# Side-chain changes in a minibinder against TerB

The target is the tellurite resistance protein TerB from Actinomycetes.

Target sequence: MRVTDDQVAALHSQLAGEPPEEHLQLFNKLDETDNVGYAALLAAGLFEAIQRRFAQEGRSADRREIVDFIATAREKDDEAPDTINPDVAERIILHALGQGTIADIDDKTVLAHQIILLAALVAQEHYTKAELEAFMSQIRADAEEMLE

Starting binder sequence: MSKFLGRREFRRALVDASLEFLPVFYYFVNELGSILAAARRLLRFDKEKEPDIYEAAKERFGR

In silico complex, binder last:
Amino acid sequence: MRVTDDQVAALHSQLAGEPPEEHLQLFNKLDETDNVGYAALLAAGLFEAIQRRFAQEGRSADRREIVDFIATAREKDDEAPDTINPDVAERIILHALGQGTIADIDDKTVLAHQIILLAALVAQEHYTKAELEAFMSQIRADAEEMLE
Amino acid sequence: MSKFLGRREFRRALVDASLEFLPVFYYFVNELGSILAAARRLLRFDKEKEPDIYEAAKERFGR
Repeated sequence: MRVTDDQVAALHSQLAGEPPEEHLQLFNKLDETDNVGYAALLAAGLFEAIQRRFAQEGRSADRREIVDFIATAREKDDEAPDTINPDVAERIILHALGQGTIADIDDKTVLAHQIILLAALVAQEHYTKAELEAFMSQIRADAEEMLE
Repeated sequence: MSKFLGRREFRRALVDASLEFLPVFYYFVNELGSILAAARRLLRFDKEKEPDIYEAAKERFGR
């Protein structure tokens, strides 16, 4: 199994902030693709975004930095306080940093938080178009490596 | 490849968590036209209470 161009395009469009009608069209193409590739792309993207924000330059993240990020993400979206569970978000981020586990969190909650947190992390990095393209290339490579 | 055990364990856990409900997420993106609305709707989704949605999502997006 592998990551497809359509899967990359759909996620890229979302993270670039393109109009809903454009990324909805791209998401509709995924109804004929293998979901494992998209799942791998999401997981790789979230891992890389967390590393870039909290683990760069060999520095271990302070838990307060993580809590502050979550608070900011919840504050920036009127609906986000009702969606982002701060304990779930912290546990996912810590797990990506090598601490703890997420095994007892239900699958749909984990999936929803992956989507929301990835979008928030990328938005706060304020990538140029070139930087976002490089991010997408890196996470595609990471996802394909994970899938063999 | 296998030398990335920490990365692989994290990503494997998240992939496994995603596989069952990605089609349902896609269904809600299509219905609501919004990624965040779909994610919020997914958190309220109950497969046992809404089996018709689950089946429709799997039929359309689970291939």

All structures and binding effects here come from computation, not from measurement.

## 1. Phenylalanine 21 to tryptophan, phenylalanine 25 to valine

In the binder's first helix, Phe21 touches target Asp107 and Lys108, and Phe25 touches Ile115. Do these mutations raise binding?

Prediction: They do, and this variant becomes the template, the best design so far. Trp21 keeps the same partners, while Val25 adds target Leu111. The helices may fit more closely, but neither mutation is isolated here.

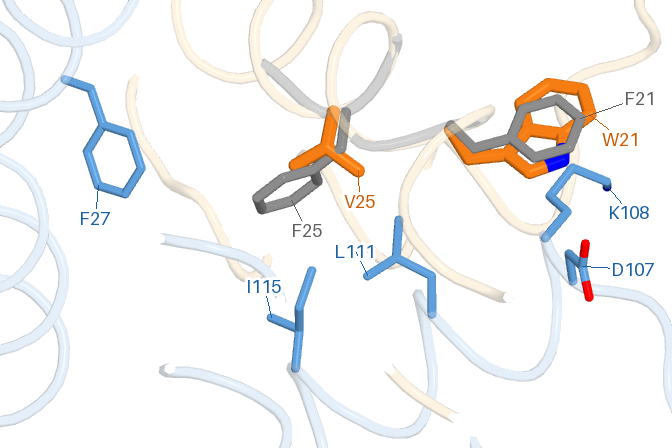
Phenylalanine 21 to tryptophan and phenylalanine 25 to valine, with old side chains gray, new ones orange, and target residues including Lys108 and Ile115 blue. Each close-up shows one of several predicted models, with close polar atoms joined by dashes; the description keeps to bonds found in a majority of the models.

## 2. Tyrosine 26 to isoleucine

Binder Tyr26, in the first helix, rests against target Phe27 and Leu30. Would this variant bind better or worse than the template?

Prediction: Far worse. No reliable bound structure emerges, perhaps because a short, branched side chain cannot replace the ring's broad face.

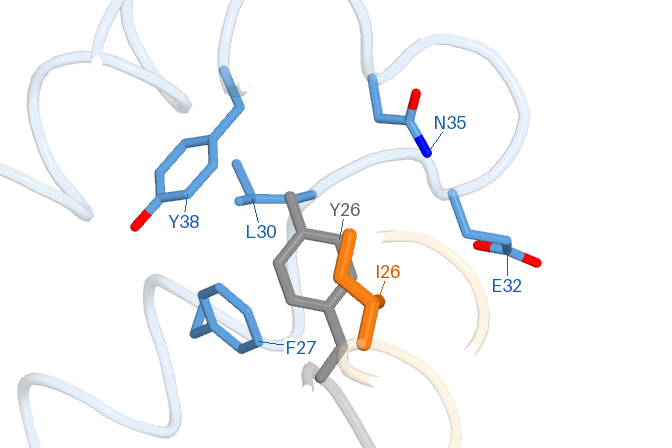
Tyrosine 26 to isoleucine, with target Phe27, Leu30 and Tyr38.

## 3. Phenylalanine 10 to arginine

Binder Phe10, in the first helix, contacts target Phe47, His95 and Ala96. What would you expect arginine to do to binding?

Prediction: Probably strengthen it, and this variant becomes the template. Arg10 lies against target Phe47, His95 and Gly98 and hydrogen-bonds to the His95 backbone. Its long stem likely preserves packing while its tip adds a polar anchor.

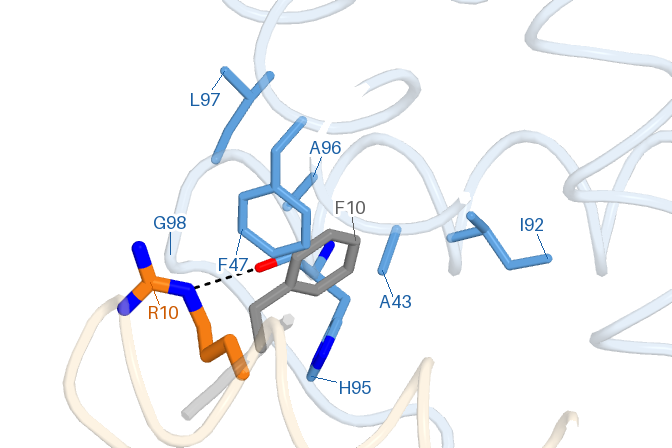
Phenylalanine 10 to arginine, with target Phe47, His95 and Gly98.

## 4. Isoleucine 35 to proline

Binder Ile35 begins the second helix, touching target Gln14, His23, Phe27 and Ile115. Does the proline variant bind more tightly?

Prediction: No, about as tightly, so the template stays. Pro35 loses target Ile115 and a backbone hydrogen bond to His23. Proline often suits the start of a helix, which may compensate.

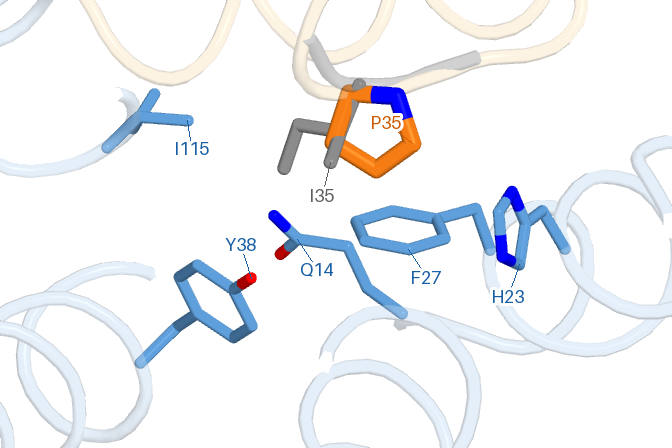
Isoleucine 35 to proline, with target Gln14, His23 and Phe27.

## 5. Arginine 60 to tyrosine

Binder Arg60, in the third helix, forms a salt bridge with target Asp31. Would skipping this variant mean missing a better binder?

Prediction: No, it binds about the same and is set aside. Tyr60 only grazes target Asp31, suggesting that the salt bridge contributes little.

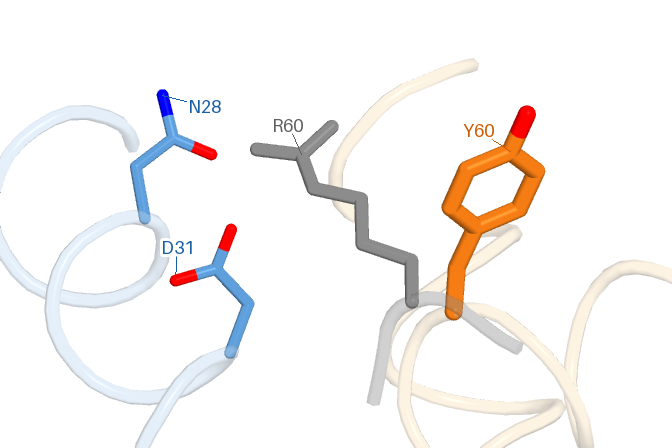
Arginine 60 to tyrosine, with target Asn28 and Asp31.

## 6. Valine 15 to isoleucine, glycine 33 to methionine

Binder Val15, in the first helix, sits against target Ala39 and Ala40, while loop residue Gly33 skims target Pro20 and His23. Is this variant an improvement or a regression?

Prediction: A large regression, with no dependable placement on the target. Isoleucine may crowd the alanines, or the loop may resist a bulky residue.

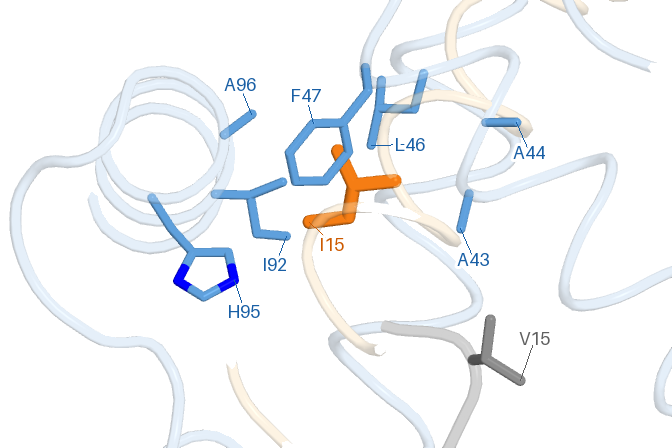
Valine 15 to isoleucine, overlaid on the template's pose, with target Ala43 and Phe47.

## 7. Leucine 14 to phenylalanine, arginine 60 to tyrosine

Binder Leu14, in the first helix, touches target Ala43, Phe47, Ile102 and Gln114, and Arg60 pairs with target Asp31. Do these mutations raise binding?

Prediction: They don't; binding is flat and the template stays. Phe14 gains partners including target Leu46 and Ile92, but loses Ala43 and the backbone hydrogen bond to Gln114, possibly an even trade. Tyr60 again makes little contact.

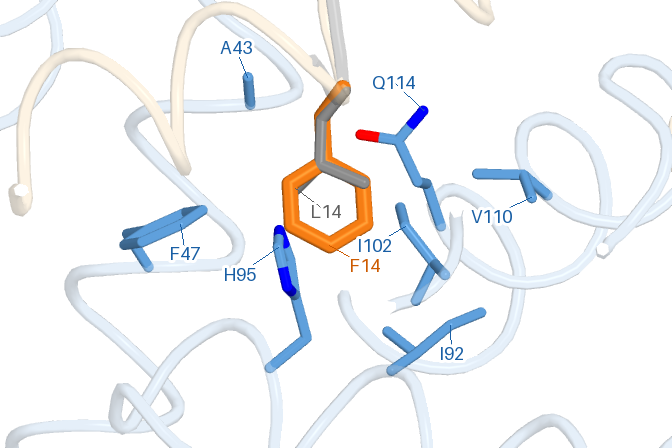
Leucine 14 to phenylalanine, with target Phe47, Ile92 and Gln114.

## 8. Tryptophan 21 to phenylalanine

Binder Trp21 lies against target Asp107 and Lys108. With phenylalanine restored, is this variant a stronger or a weaker binder than the template?

Prediction: Neither; it is about the same, and the template keeps Trp21. The smaller ring meets the same partners, which points to Val25 as the source of the gain in variant 1.

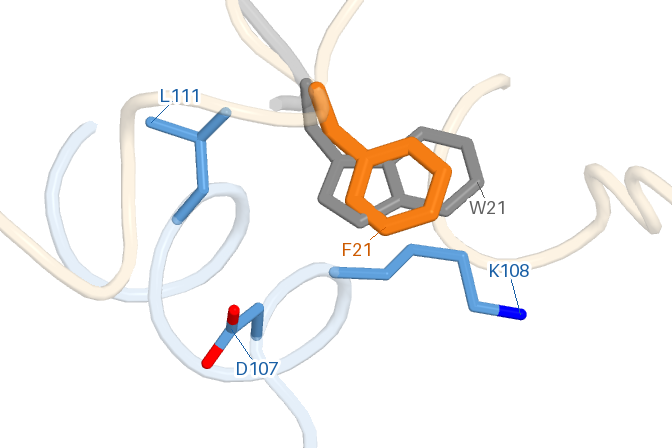
Tryptophan 21 to phenylalanine, with target Asp107 and Lys108.

## 9. Tyrosine 26 to threonine

Binder Tyr26 covers target Phe27 and Leu30. What would you expect threonine to do to binding?

Prediction: Probably weaken it greatly. As with isoleucine, no convincing complex forms, supporting the idea that this greasy patch needs a ring.

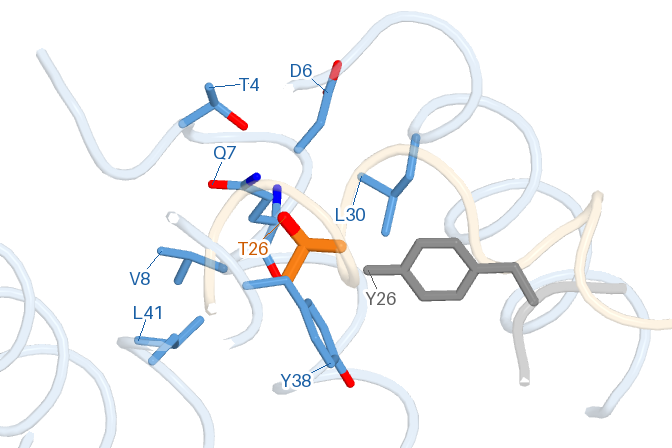
Tyrosine 26 to threonine, overlaid on the template's pose, with target Leu30 and Tyr38.

## 10. Alanine 17 to serine, glycine 33 to arginine

Binder Ala17, in the first helix, touches target Asp107 and Val110, and Gly33 brushes target Pro20 and His23. Does this variant bind more tightly?

Prediction: No, far less tightly, and its position is uncertain. A hydroxyl may be unwelcome beside target Val110, or bulk in the binder's loop may be to blame.

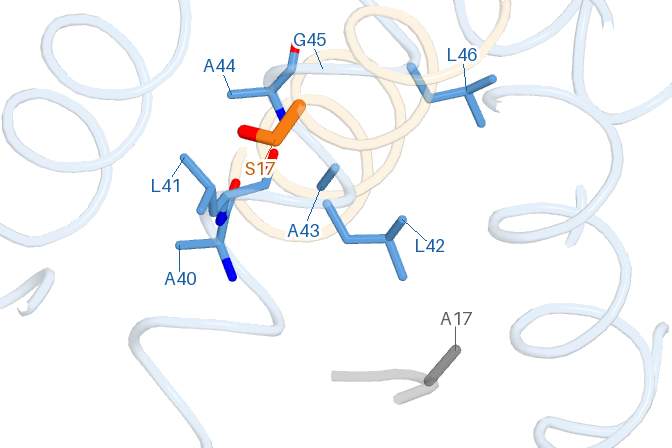
Alanine 17 to serine, overlaid on the template's pose, with target Leu42 and Ala43.

## 11. Arginine 40 to lysine

Binder Arg40, in the second helix, forms a salt bridge with target Asp77 and touches Glu79 and Thr83. Would dropping this variant lose a better binder?

Prediction: No, it binds about as well, and the template stands. Lys40 loses target Glu79 but keeps the salt bridge, so either positive side chain seems adequate.

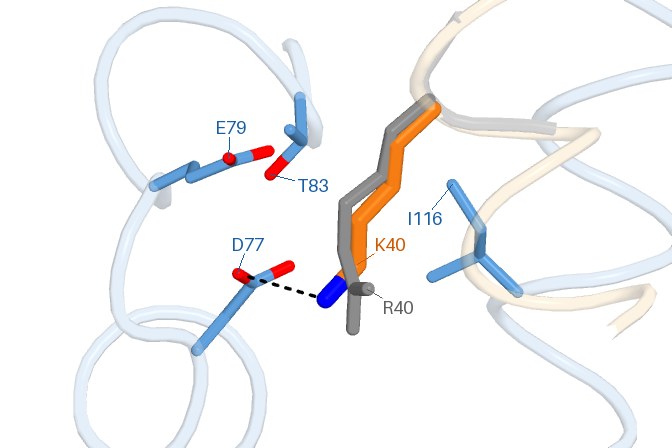
Arginine 40 to lysine, with target Asp77, Glu79 and Thr83.

## 12. Serine 18 to alanine, tryptophan 21 to phenylalanine, asparagine 30 to lysine

In the binder's first helix, Ser18 and Asn30 hydrogen-bond to target Gln114 and Asn28 respectively, and Trp21 touches target Asp107 and Lys108. Is this an improvement or a regression?

Prediction: A severe regression, without a trustworthy bound structure. Phe21 is harmless alone, so suspicion falls on the missing serine hydroxyl, the new lysine, or both.

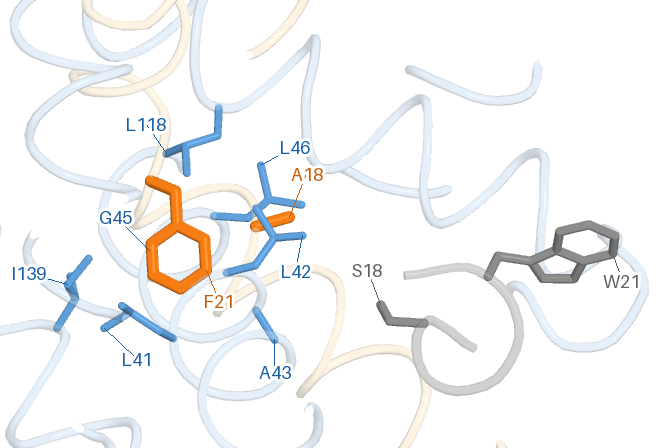
Tryptophan 21 to phenylalanine and serine 18 to alanine, overlaid on the template's pose, with target Leu42 and Leu46.

## 13. Tryptophan 21 to phenylalanine, tyrosine 26 to phenylalanine, isoleucine 35 to proline

Binder Trp21 meets target Asp107 and Lys108, Tyr26 meets target Phe27 and Leu30, and Ile35 meets target Gln14, His23, Phe27 and Ile115. Do these mutations raise binding?

Prediction: They do, and all three enter the template. Phe26 adds target Tyr38, Phe21 keeps its partners, and Pro35 loses target Ile115. Shedding the hydroxyl may let the ring at 26 settle better. The other two mutations are neutral singly, but Phe26 is untested alone, so the credit stays with the set.

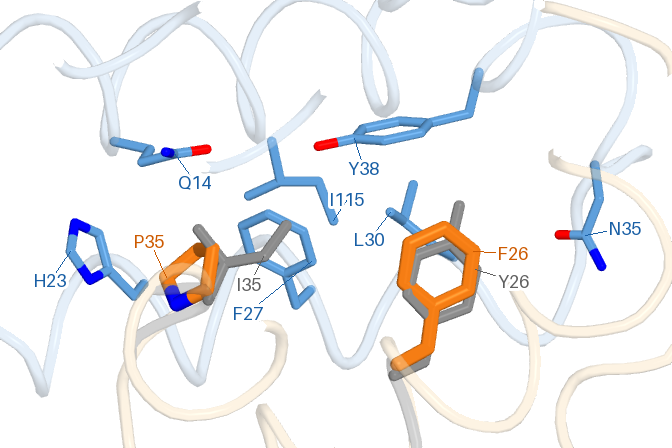
Isoleucine 35 to proline and tyrosine 26 to phenylalanine, with target His23, Phe27 and Tyr38.

## 14. Aspartate 16 to lysine, glycine 33 to serine

Binder Asp16, in the first helix, hardly reaches target Asp107, and Gly33 skims target Pro20, His23 and Leu24. Would this variant bind better or worse?

Prediction: Neither, so it is not kept. Lys16 stays peripheral, while Ser33 gains a backbone hydrogen bond to target His23. The loop apparently accepts a small side chain.

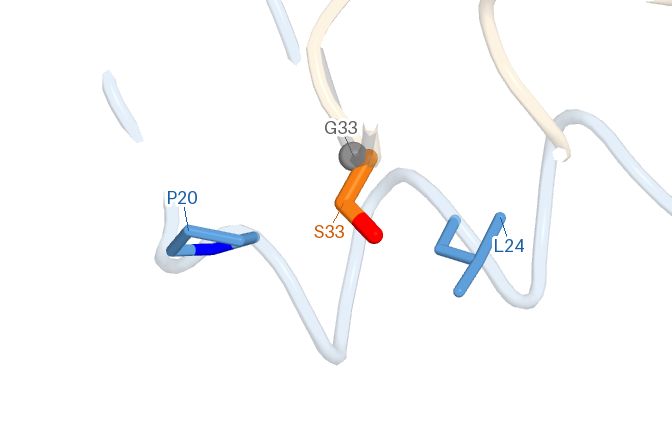
Glycine 33 to serine, with target Pro20 and Leu24.

## 15. Leucine 22 to tyrosine, valine 29 to phenylalanine, leucine 42 to tryptophan

In the binder's first helix, Leu22 touches target Tyr38, Ala39 and Leu111, and Val29 touches Phe27. In the second, Leu42 contacts target Lys108, Leu111 and Ala112. What should these mutations do to binding?

Prediction: Probably weaken it sharply. The binder finds no well-defined position. Three bulky rings likely overfill the interface, though their effects cannot be separated.

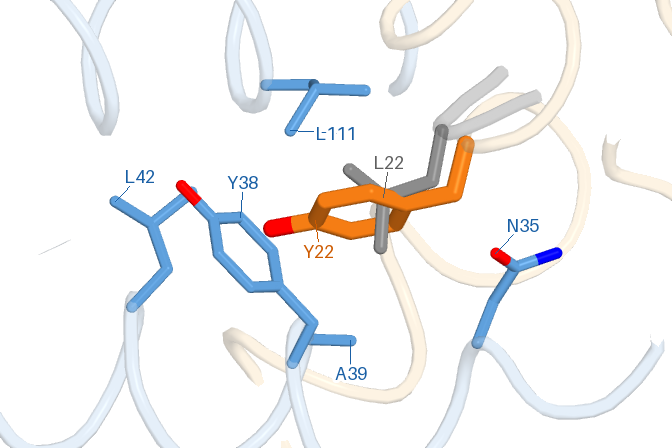
Leucine 22 to tyrosine, with target Tyr38, Ala39 and Leu111.

## 16. Arginine 7 to lysine, valine 25 to isoleucine

In the binder's first helix, Arg7 leans on target Phe47, and Val25 on target Leu111 and Ile115. Does this variant bind more tightly?

Prediction: No, about as tightly, and the template remains. Both replacements keep the same partners, presumably because their chemistry changes so little.

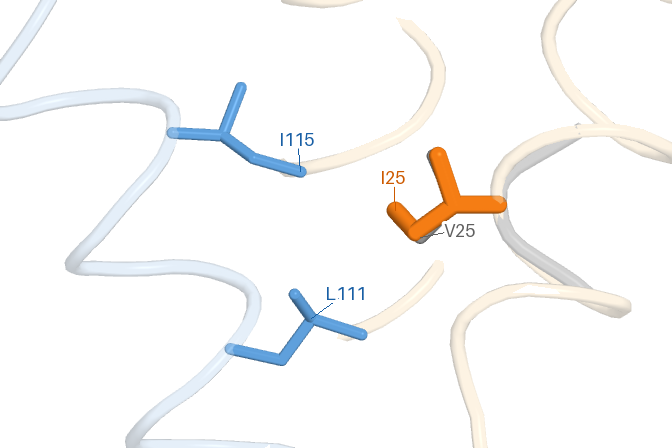
Valine 25 to isoleucine, with target Leu111 and Ile115.

## 17. Arginine 11 to methionine, valine 29 to isoleucine

Binder Arg11, in the first helix, lies along target Phe47 and Met146, and Val29 touches target Phe27. Would omitting this variant mean missing a better binder?

Prediction: No, binding is similar and it is set aside. Met11 adds target Ala43 and Ala44, while Ile29 keeps its partner. Packing may matter more than charge at position 11.

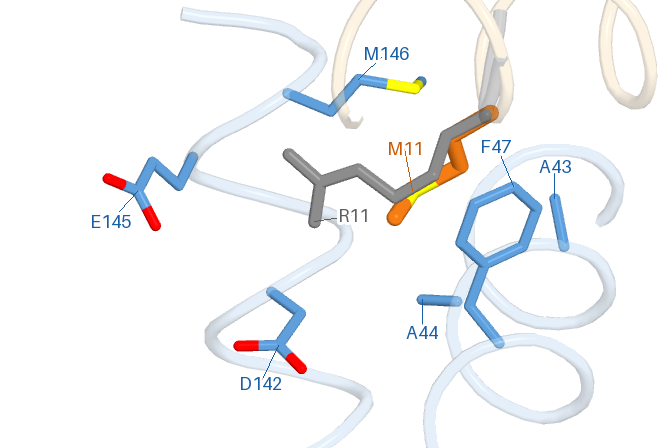
Arginine 11 to methionine, with target Ala43, Phe47 and Met146.

## 18. Arginine 11 to methionine, leucine 14 to phenylalanine, serine 34 to aspartate

Binder Arg11 touches target Phe47 and Met146, Leu14 touches target Ala43, Phe47, His95 and Gln114, and loop residue Ser34 grazes target His23. Is this an improvement or a regression?

Prediction: Neither; it performs on par and is not adopted. Met11 and Phe14 reach more of the hydrophobic surface around target Phe47, while Asp34 stays marginal. The contacts do not explain the lack of gain.

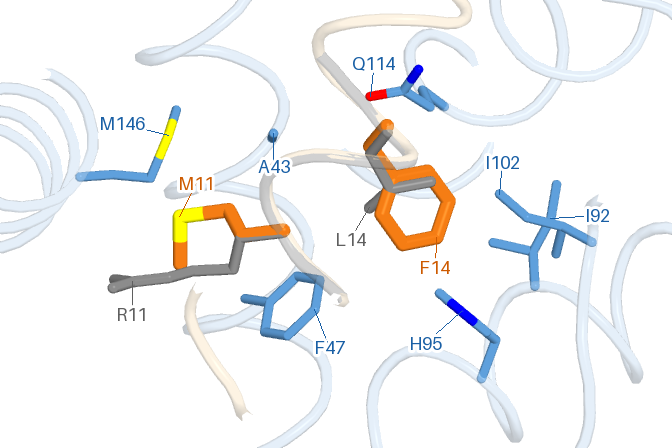
Leucine 14 to phenylalanine and arginine 11 to methionine, with target Phe47, Ile92 and Met146.

## 19. Arginine 12 to isoleucine

Binder Arg12, in the first helix, just brushes target Met146 and Leu147. Does isoleucine raise binding?

Prediction: It doesn't; binding is flat and the template stays. Ile12 settles against target Met146, perhaps too near the interface's edge to matter.

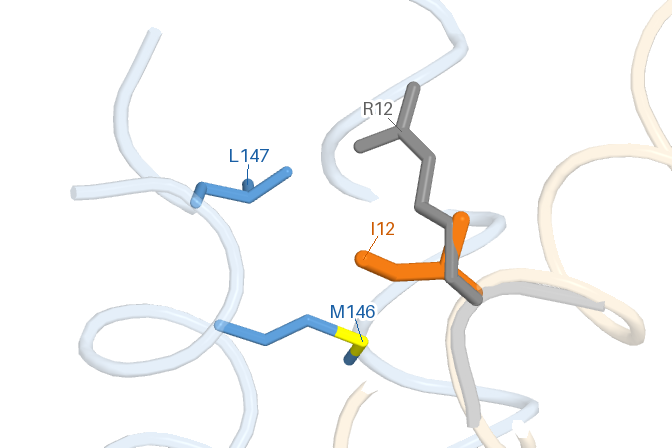
Arginine 12 to isoleucine, with target Met146 and Leu147.

## What TerB wants from a binder

Variant 13 is the best overall and is predicted to bind far better than the start. It differs by Arg10, Val25, Phe26 and Pro35.

Final binder sequence: MSKFLGRRERRRALVDASLEFLPVVFYFVNELGSPLAAARRLLRFDKEKEPDIYEAAKERFGR

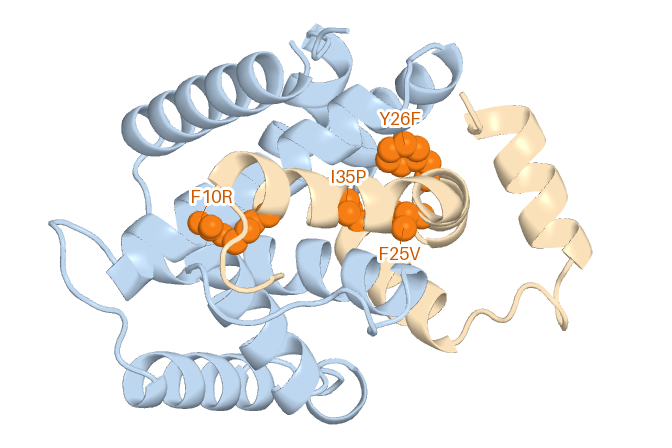
The final complex, with the target pale blue, the binder pale orange, and side chains that differ from the start as orange spheres.

The predictions favor an interface carried mainly by the binder's first helix. They prefer arginine at 10 to reach the backbone of target His95, valine or isoleucine at 25 against target Leu111 and Ile115, and an aromatic ring at 26 beside target Phe27 and Leu30. Leucine or phenylalanine serves at 14, and phenylalanine or tryptophan at 21. The second helix accepts proline at 35 and either arginine or lysine at 40, facing target Asp77.

The predictions most clearly disfavor short, branched side chains at binder position 26. Less certainly, since these mutations come in groups, they argue against bulk at 33 and large rings at 22, 29 and 42, and favor keeping the binder's compact Val15 and Ala17 and its hydrogen-bonding Ser18 and Asn30.